A phenylalanine stands in a loop of this target, directly after a glycine that closes a β-strand, and it offers a binder an aromatic surface beside a strand edge. The target is 4a-hydroxytetrahydrobiopterin dehydratase from Tautonia, an enzyme that helps regenerate the tetrahydrobiopterin cofactor. The binder is a minibinder of 93 residues. Every structure and every outcome below was computed, and nothing was measured.

Target sequence: MAKLRDDEIQARLASIRGWEHLGDMLVRTWQFASARRALEFVVQARGVSDRIGHYPEVVLGFRTVRIELNSRADGGLTEKDFELAAELNALPDDR
Starting binder sequence: EPKFRRFRLEDAEVEINVDVRRNPESPPGVLDLIIDFRGDGDEEAKEQLRRLKRFLRRIFEFDGDEVEIEVEEDEDGYRLRIRIFDEEEEEEE

The predicted pose of the binder on its target:
């Protein structure tokens, strides 16, 4: 998988609302009304990751989930990172 | 096999390799999860397990949920089974 250049990354960020490019990662934090809903999101994210074959780093906070995407084995962000970000954005959003 | 590569807790300096999934036999109204936690250092793994359990209890109990956590230890690490009961399942005093 070929890593993306910085200009390619910036262009693709427009297609994944809510994500930031931080260092070698894409990062987004979801807020939830309860810890239960935060954990349910983590389980749903695992299901998406299994389907795509690409896996995030997960930070569980108080009623929050932060997802960090990277392809360090490929030397930087790749199309798989953006694919997973888009699929995570498509999950049900229980504000 | 697909797994989360790193799972961290925001309020604790814990970084663990875990897998989190729904128990397929989970009934309605109960969030029933399996967390597989792999470790090979006894003291470090035990401390991270204690922090994980404390954190999970804290965030759910703050919401008023009742939390049951069961731990099984084997040669490869720990399996946590976590059940969170909603208000209808916990009408006992």
């Amino acid at each position: 998988m070929a890593k993306l250049r910085d200009d390619e990354i910036q262009a693709r960020l427009a297609s994944i609302r809510g994500w930031e490019h931080l260092g070698d990662m894409l990062v987004r934090t979801w807020q939830f009304a309860s810890a239960r809903r935060a954990l349910e999101f983590v389980v749903q994210a695992r299901g998406v990751s299994d389907r795509i074959g690409h896996y995030p780093e997960v930070v569980l906070g108080f009623r929050t989930v932060r997802i960090e995407l990277n392809s360090r084995a490929d030397g930087g962000l790749t199309e798989k990172d953006f694919e997973l970000a888009a699929e995570l954005n498509a999950l049900p959003d229980d504000r | 096999e697909p797994k989360f590569r790193r799972f961290r807790l925001e309020d604790a300096e814990v970084e663990i390799n875990v897998d989190v999934r729904r128990n397929p036999e989970s009934p309605p109204g109960v969030l029933d999860l399996i967390i597989d936690f792999r470790g090979d250092g006894d003291e470090e793994a035990k401390e991270q397990l204690r922090r994980l359990k404390r954190f999970l209890r804290r965030i759910f109990e703050f919401d008023g949920d009742e939390v049951e956590i069961e731990v099984e230890e084997d040669e490869d690490g720990y399996r946590l089974r976590i059940r969170i009961f909603d208000e209808e399942e916990e009408e006992e005093e």

The phenylalanine is target Phe62. Before it runs the strand from Glu57 to Gly61, and beside it lie helices carrying Ala35, Arg36, Leu39, Val42, Val43 and Arg46. The site is therefore part greasy and part charged. In the starting model, binder Arg6, Arg8 and Glu10 paired through their backbones with target Val58 and Leu60, while binder Phe55, Ile59, Phe60 and Phe62 covered the nonpolar patches. Binder Asp19 formed a salt bridge with target Arg46. Each mutant below was built on the working design, the best binder so far, and its mutations were carried forward only if it was predicted to be better.

The first mutant had glycine in place of Glu10 and glutamate in place of Arg22. Glu10, in a loop, paired with target Leu60 through its backbone and packed on Gly61; Arg22, on a strand, only grazed Val43. Applied to this binder, the two mutations were predicted to yield a looser binder of the target. Gly10 kept the backbone bond but lost the packing, and binder Arg8 lost its salt bridge with Glu57. Glycine has no side chain to cover Gly61, which may have contributed. The working design stayed as it was.

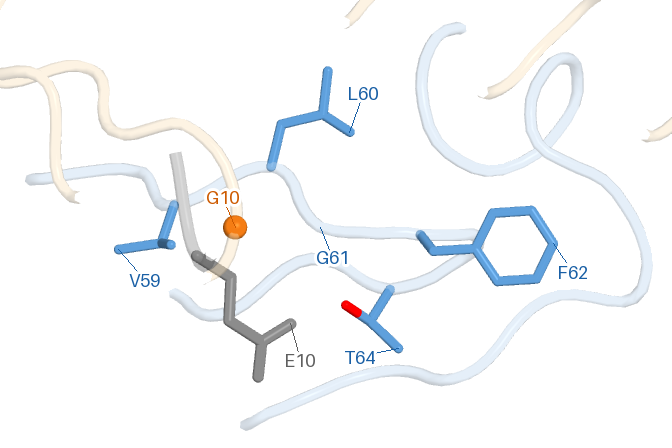
Glycine in place of binder Glu10, with the old side chain gray, the new residue orange, and target residues Val59, Leu60, Gly61, Phe62 and Thr64 blue. The close-ups each come from a single predicted structure, whose polar contacts are dashed; the text counts only contacts that most of the models share.

The next mutant combined glycine in place of Glu10 with arginine in place of binder Phe62, a helix residue that lay against target Phe62. Its binding to the target was predicted to be on par with that of the working design, which was kept. Arg62 still packed on target Phe62, as an arginine side chain can against an aromatic ring. Gly10 now had only slight contact with Leu60. A gain at one position may have offset a loss at the other, but the pair cannot show it.

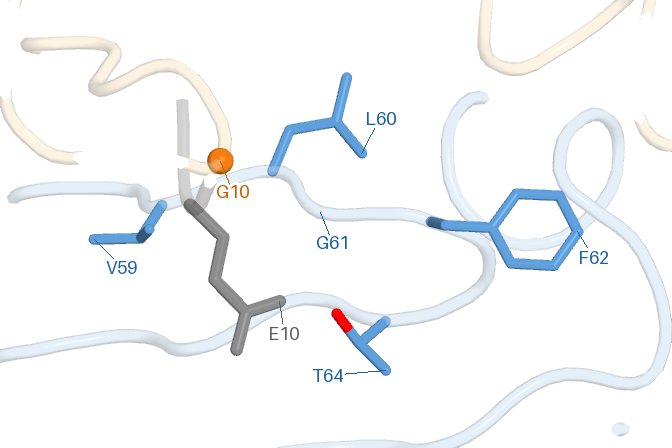
Glycine in place of binder Glu10, with target residues Val59, Leu60, Gly61, Phe62 and Thr64.

Threonine in place of Asp19 and valine in place of Arg22 came next. Asp19 held target Arg46 by a salt bridge, and Arg22 grazed Val43. Set against the working design, this mutant was predicted to be far inferior, and it was dropped. Val22 did pack on Val43, but Thr19 had no lasting contact, and neighboring Val20 and Arg21 lost their packing on the target. The likeliest reason is the missing negative charge opposite Arg46, since threonine is neutral.

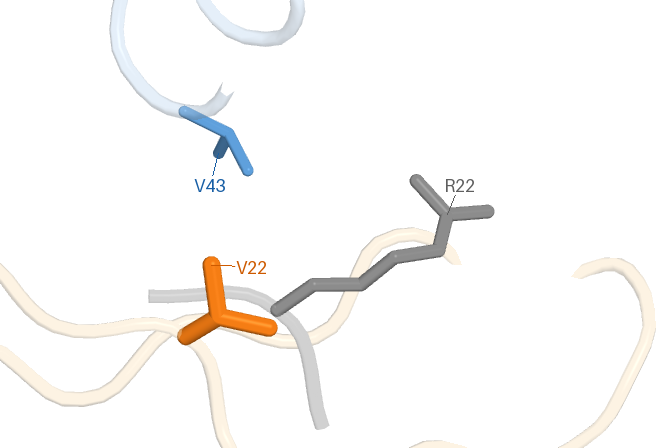
Valine in place of binder Arg22, with target residue Val43.

Another mutant put glycine in place of both Glu10 and Asp11. Glu10 made the contacts already described, while Asp11 had no lasting contact with the target. This binder was expected to bind the target less avidly than the working design, which remained unchanged. The backbone bond to Leu60 survived, but the packing on Gly61 did not, and Val20 came away from Val42. Two adjacent glycines may also have made the loop more flexible.

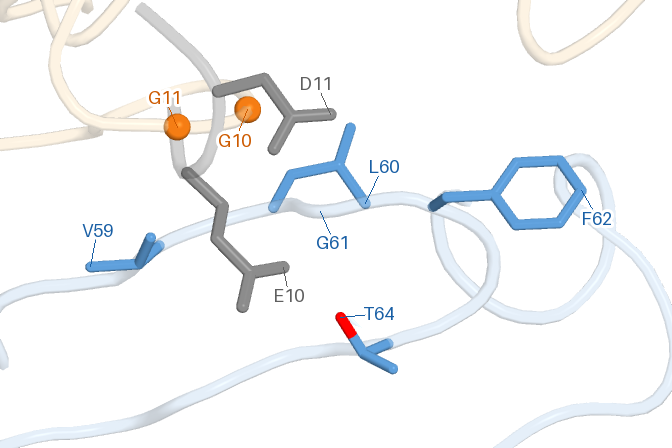
Glycine in place of binder Glu10 and Asp11, with target residues Val59, Leu60, Gly61, Phe62 and Thr64.

Methionine in place of Phe7 and arginine in place of Phe55 were then tried together. Phe7, on the first strand, packed on target Val58 and Leu60; Phe55, on the helix, packed on Leu60 and Gly61. The prediction was of a much looser complex than the working design, so neither mutation was kept. The model gave no trustworthy placement of the mutant on the target, so its new contacts are unknown. A charged arginine would be expected to suit the nonpolar surface of Leu60 poorly.

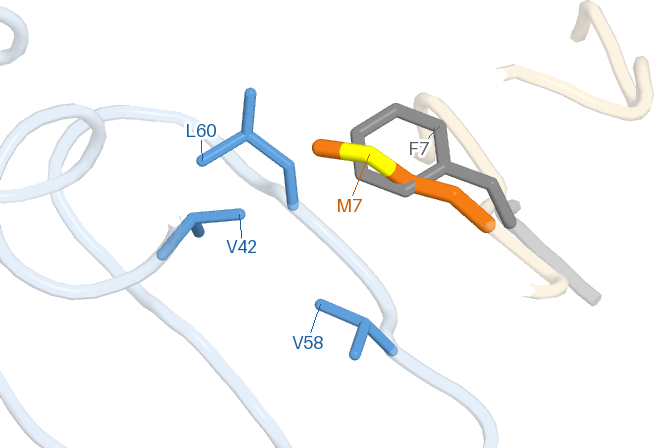
Methionine in place of binder Phe7, with target residues Val42, Val58 and Leu60.

In the next mutant, phenylalanine took the place of Arg5 and isoleucine that of Val20. Arg5 packed on target Tyr55; Val20 packed on Val42 and made a backbone hydrogen bond to Arg46. The computed interface was likely better than that of the working design, and both mutations were carried forward. Phe5 packed on Arg46 as well as Tyr55, and Ile20 reached Leu39, Val42 and Val43 while keeping its hydrogen bond. An aromatic ring can pack against both tyrosine and arginine, and isoleucine is larger than valine, but the two effects were not separated.

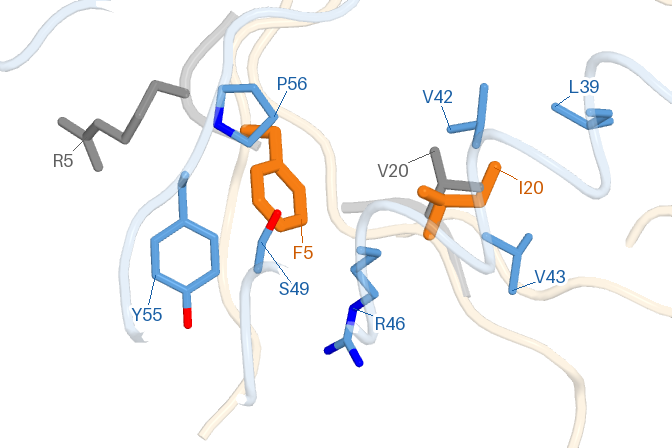
Phenylalanine in place of binder Arg5 and isoleucine in place of binder Val20, with target residues Leu39, Val42, Val43, Arg46, Ser49, Tyr55 and Pro56.

Histidine in place of Arg8 and glutamine in place of Glu10 followed. Arg8 formed salt bridges with target Glu57 and Glu68, paired through its backbone with Val58 and Leu60, and packed on Val59. Applied to the working design, these mutations were predicted to give a looser binder, and they were discarded. Gln10 kept both of the old contacts at its position. His8 kept its packing and the bond with Leu60, but lost the salt bridges and the backbone bond with Val58. That weaker strand pairing may be part of the reason.

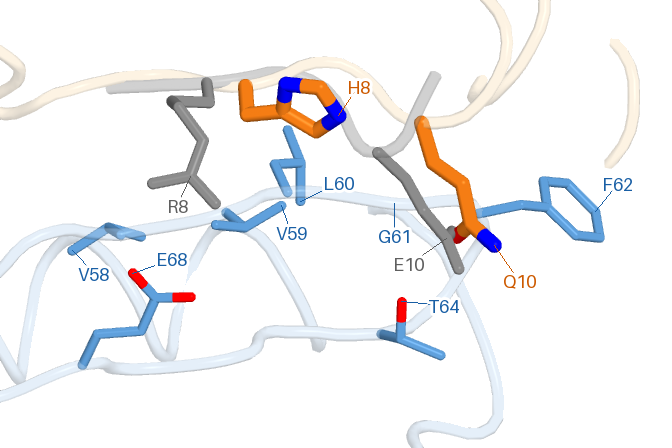
Histidine in place of binder Arg8 and glutamine in place of binder Glu10, with target residues Val58, Val59, Leu60, Gly61, Phe62, Thr64 and Glu68.

The mutant assessed next carried glycine in place of Lys3, a loop residue that packed on target Tyr55, and arginine in place of binder Phe62, which packed on target Phe62. Its binding was predicted to be stronger than that of the working design, and both mutations were carried forward. Gly3 made a backbone hydrogen bond to Tyr55, Arg62 kept the packing on target Phe62, and binder Asp63 now packed there too. Ile20, however, lost its nonpolar contacts. The polar arginine may suit the open edge of the site, but credit cannot be divided between the two mutations.

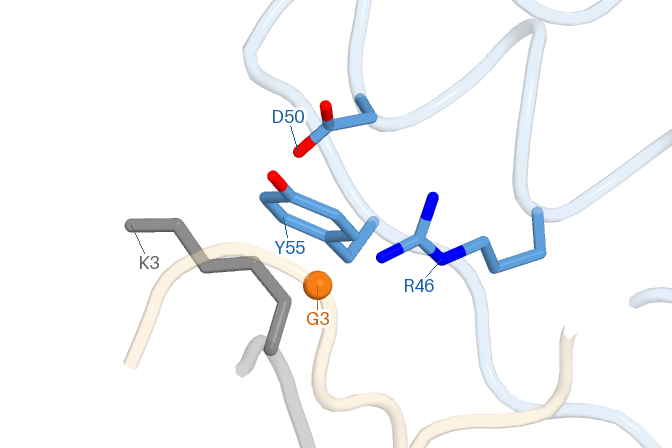
Glycine in place of binder Lys3, with target residues Arg46, Asp50 and Tyr55.

Glycine in place of Glu10 and of Asp11 was tested again, now on the improved binder. Glu10 still bonded to Leu60 and packed on Gly61, and Asp11 still had no lasting contact. Against the working design, the mutant was again predicted to be inferior, and it was set aside. Gly10 made only slight contact with Leu60. New packing by Phe5 on Pro56, Phe7 on Val42 and Ile20 on Leu39 did not make up the difference. The lost contacts at position 10 offer a plausible reason.

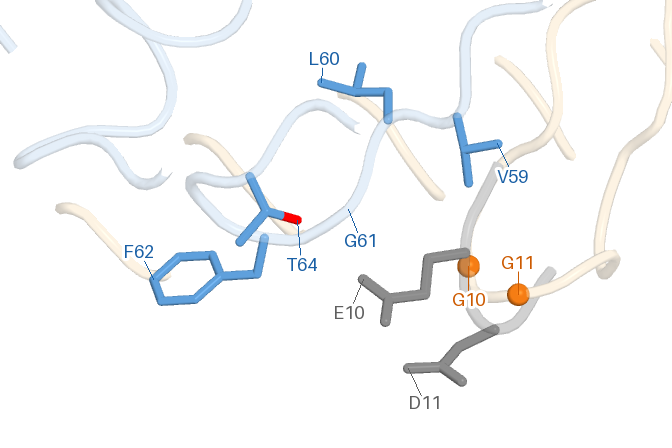
Glycine in place of binder Glu10 and Asp11 in the improved binder, with target residues Val59, Leu60, Gly61, Phe62 and Thr64.

Leucine in place of Phe4 was paired with glycine in place of Glu10. Phe4, in a loop, made only slight contact with target Tyr55. This binder was expected to bind less avidly than the working design, which was retained. Leu4 touched Tyr55 just as lightly, and Gly10 kept its bond to Leu60 without the packing on Gly61. Binder Leu9 also lost its packing on Leu60. The smaller nonpolar contact with the strand may explain part of the loss.

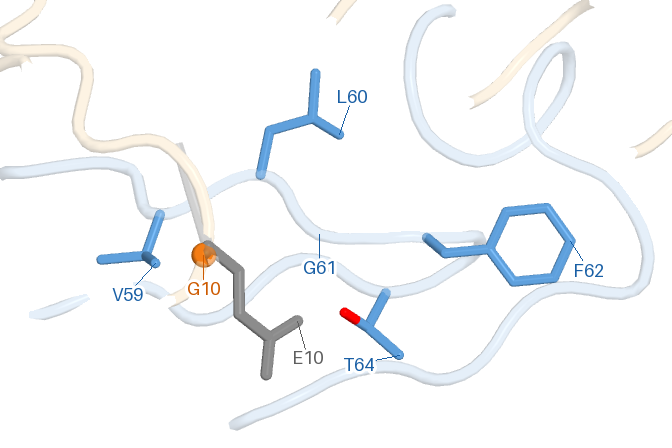
Glycine in place of binder Glu10 in the mutant that also carried Leu4, with target residues Val59, Leu60, Gly61, Phe62 and Thr64.

A further mutant had glycine in place of Glu10 and serine in place of Asp65, a loop residue that brushed target Arg36. It was predicted to be probably looser than the working design, and neither mutation was kept. Gly10 again kept only the backbone bond, Ser65 had no lasting contact, and binder Ile84 lost its backbone hydrogen bond to Arg36. Removing a negative charge near an arginine could have contributed.

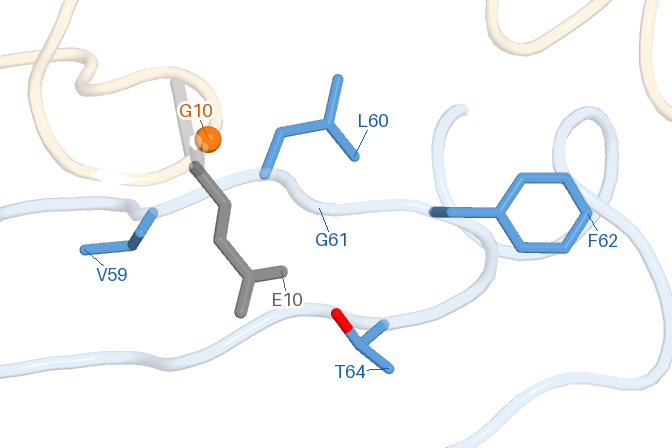
Glycine in place of binder Glu10 in the mutant that also carried Ser65, with target residues Val59, Leu60, Gly61, Phe62 and Thr64.

Leucine in place of Phe4 returned, this time with tyrosine in place of Phe85, a strand residue that only grazed Arg36. The computed interface was likely worse than that of the working design, which did not change. Both new residues touched the target as faintly as the old ones had. Leu9 again lost its packing on Leu60, while Ile20 gained Val42 and Ile59 gained Leu60. The direct contacts do not explain the result; an effect within the binder is possible.

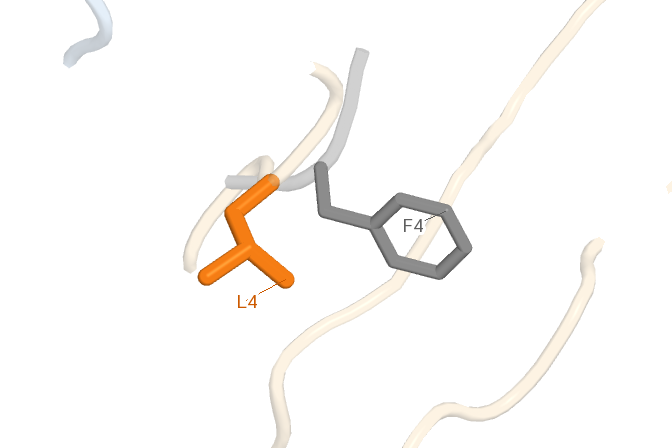
Leucine in place of binder Phe4, with no target residue close enough to be drawn.

Serine in place of Arg8 and glutamine in place of Arg21 were examined next. Arg8 had its salt bridges, backbone pairing and packing on Val59, but also sat near the like charge of target Arg66; Arg21 grazed Val43. Together the mutations were predicted to yield a binder equivalent to the working design, and they were not adopted. Ser8 kept both backbone bonds and the packing, and Gln21 packed on Arg46. Losing the attraction to the glutamates may have been balanced by relief from Arg66.

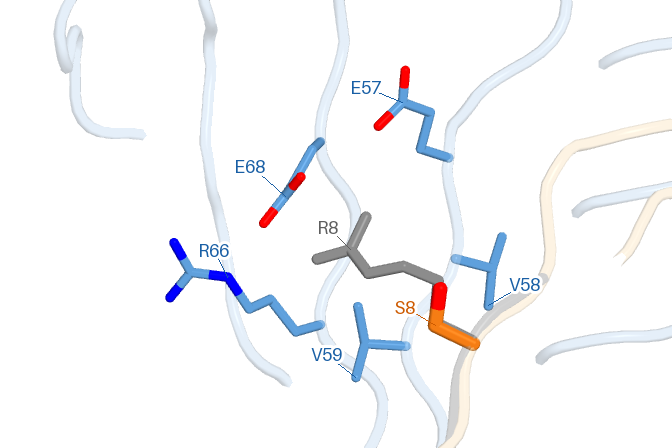
Serine in place of binder Arg8, with target residues Glu57, Val58, Val59, Arg66 and Glu68.

Another mutant placed glutamine at Pro2 and proline at Arg6. Pro2 lightly touched target Asp50 and Tyr55; Arg6 packed on Glu57 and paired through its backbone with Val58. Binding was predicted to be on par with that of the working design, which was left as it was. Gln2 gained a hydrogen bond to Asp50 and packed on it, while Pro6 kept both contacts of Arg6. That retention may be why the change at position 6 cost so little.

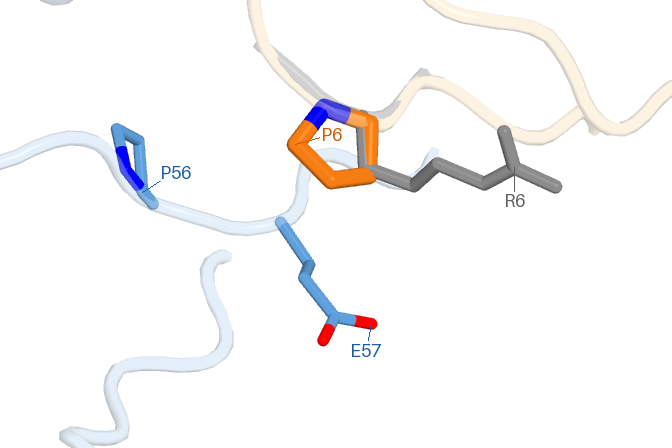
Proline in place of binder Arg6, with target residues Pro56 and Glu57.

Leucine in place of Arg6 was then combined with isoleucine in place of Phe60, a helix residue that packed on target Ala35, Arg36 and Leu39. Compared with the working design, the mutant was predicted to be indistinguishable, and it was not carried forward. Leu6 kept the packing on Glu57 and the backbone bond with Val58. Ile60 kept only Leu39, as might be expected of a smaller side chain, while Ile20 gained Val42 and Val43.

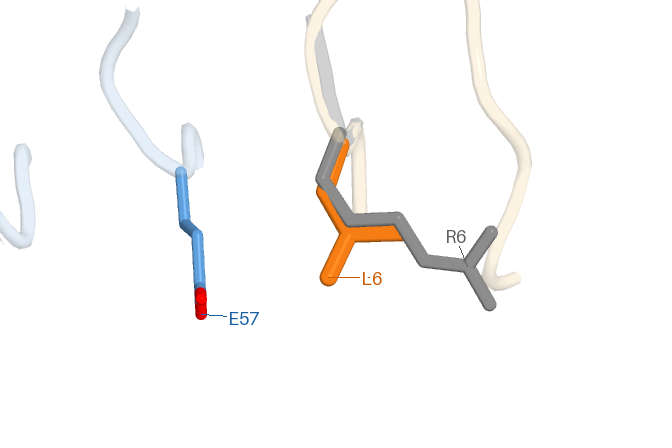
Leucine in place of binder Arg6, with target residue Glu57.

Phenylalanine in place of Leu33 and serine in place of Asp86 made up the next mutant. Leu33, on a strand, packed on target Leu39 and Val43; Asp86 grazed Arg36. This binder was expected to bind as avidly as the working design, and no change was made. The larger Phe33 also reached Glu40, and binder Asp65 gained a salt bridge with Arg36. Against that, Leu31 lost its packing on Glu40 and Ile84 its bond to Arg36, so gains and losses may have cancelled.

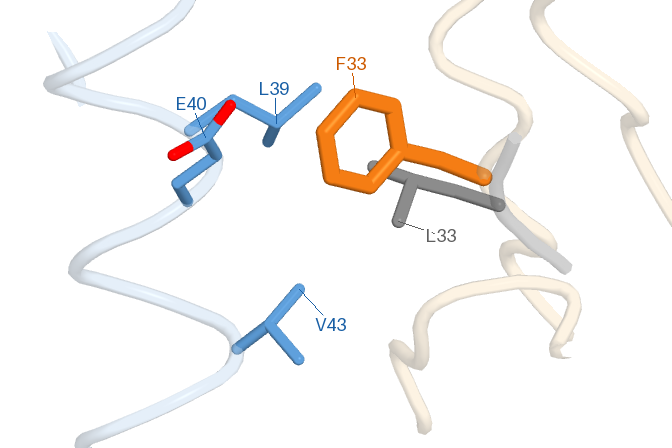
Phenylalanine in place of binder Leu33, with target residues Leu39, Glu40 and Val43.

That was the last mutant. The best design overall was the working design carrying Gly3, Phe5, Ile20 and Arg62. It was predicted to bind far better than the starting binder, with a confidently modelled interface.

Final binder sequence: EPGFFRFRLEDAEVEINVDIRRNPESPPGVLDLIIDFRGDGDEEAKEQLRRLKRFLRRIFERDGDEVEIEVEEDEDGYRLRIRIFDEEEEEEE

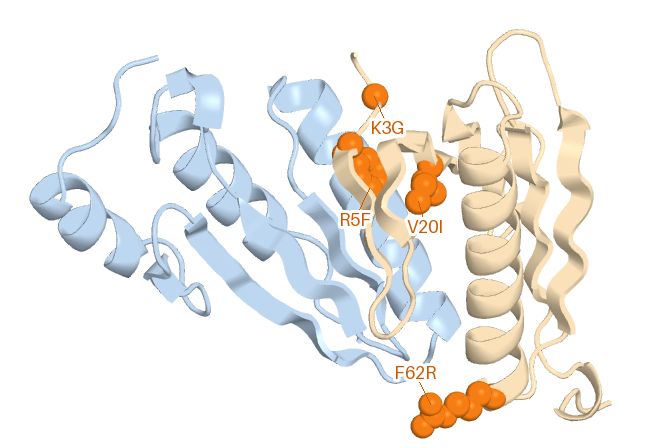
The whole final complex, with the target pale blue, the binder pale orange, and the side chains that differ from the start shown as orange spheres.

For this target, the predictions favored a binder strand paired through its backbone with Val58 and Leu60. Along it, position 6 tolerated arginine, proline or leucine. Position 8 tolerated serine, which kept both backbone bonds, whereas histidine lost one and came in a weaker pair. At position 10 glutamate was the safer choice: glycine appeared in five weaker mutants and one equal one, though always with a partner.

Nonpolar surfaces called for nonpolar side chains. Phenylalanine at positions 7 and 55 is worth keeping, since replacing both was predicted to be very costly. Positions 33 and 60 accepted a change of nonpolar side chain in mixed pairs. Phenylalanine was also favored at position 4, although its direct contact was slight.

Around the charged residues, an acid at position 19 suits target Arg46, and an aromatic residue at position 5 can pack on both Arg46 and Tyr55. Phe5 arrived with Ile20, so their shares are unknown. Arginine at position 62 suits target Phe62; it came in one better pair, with Gly3, and one equal pair, with Gly10. The predictions advise against giving up the acid at 19, placing a charge at 55, or loosening the loop at 10 and 11. Whether any of these designs truly binds remains to be tested.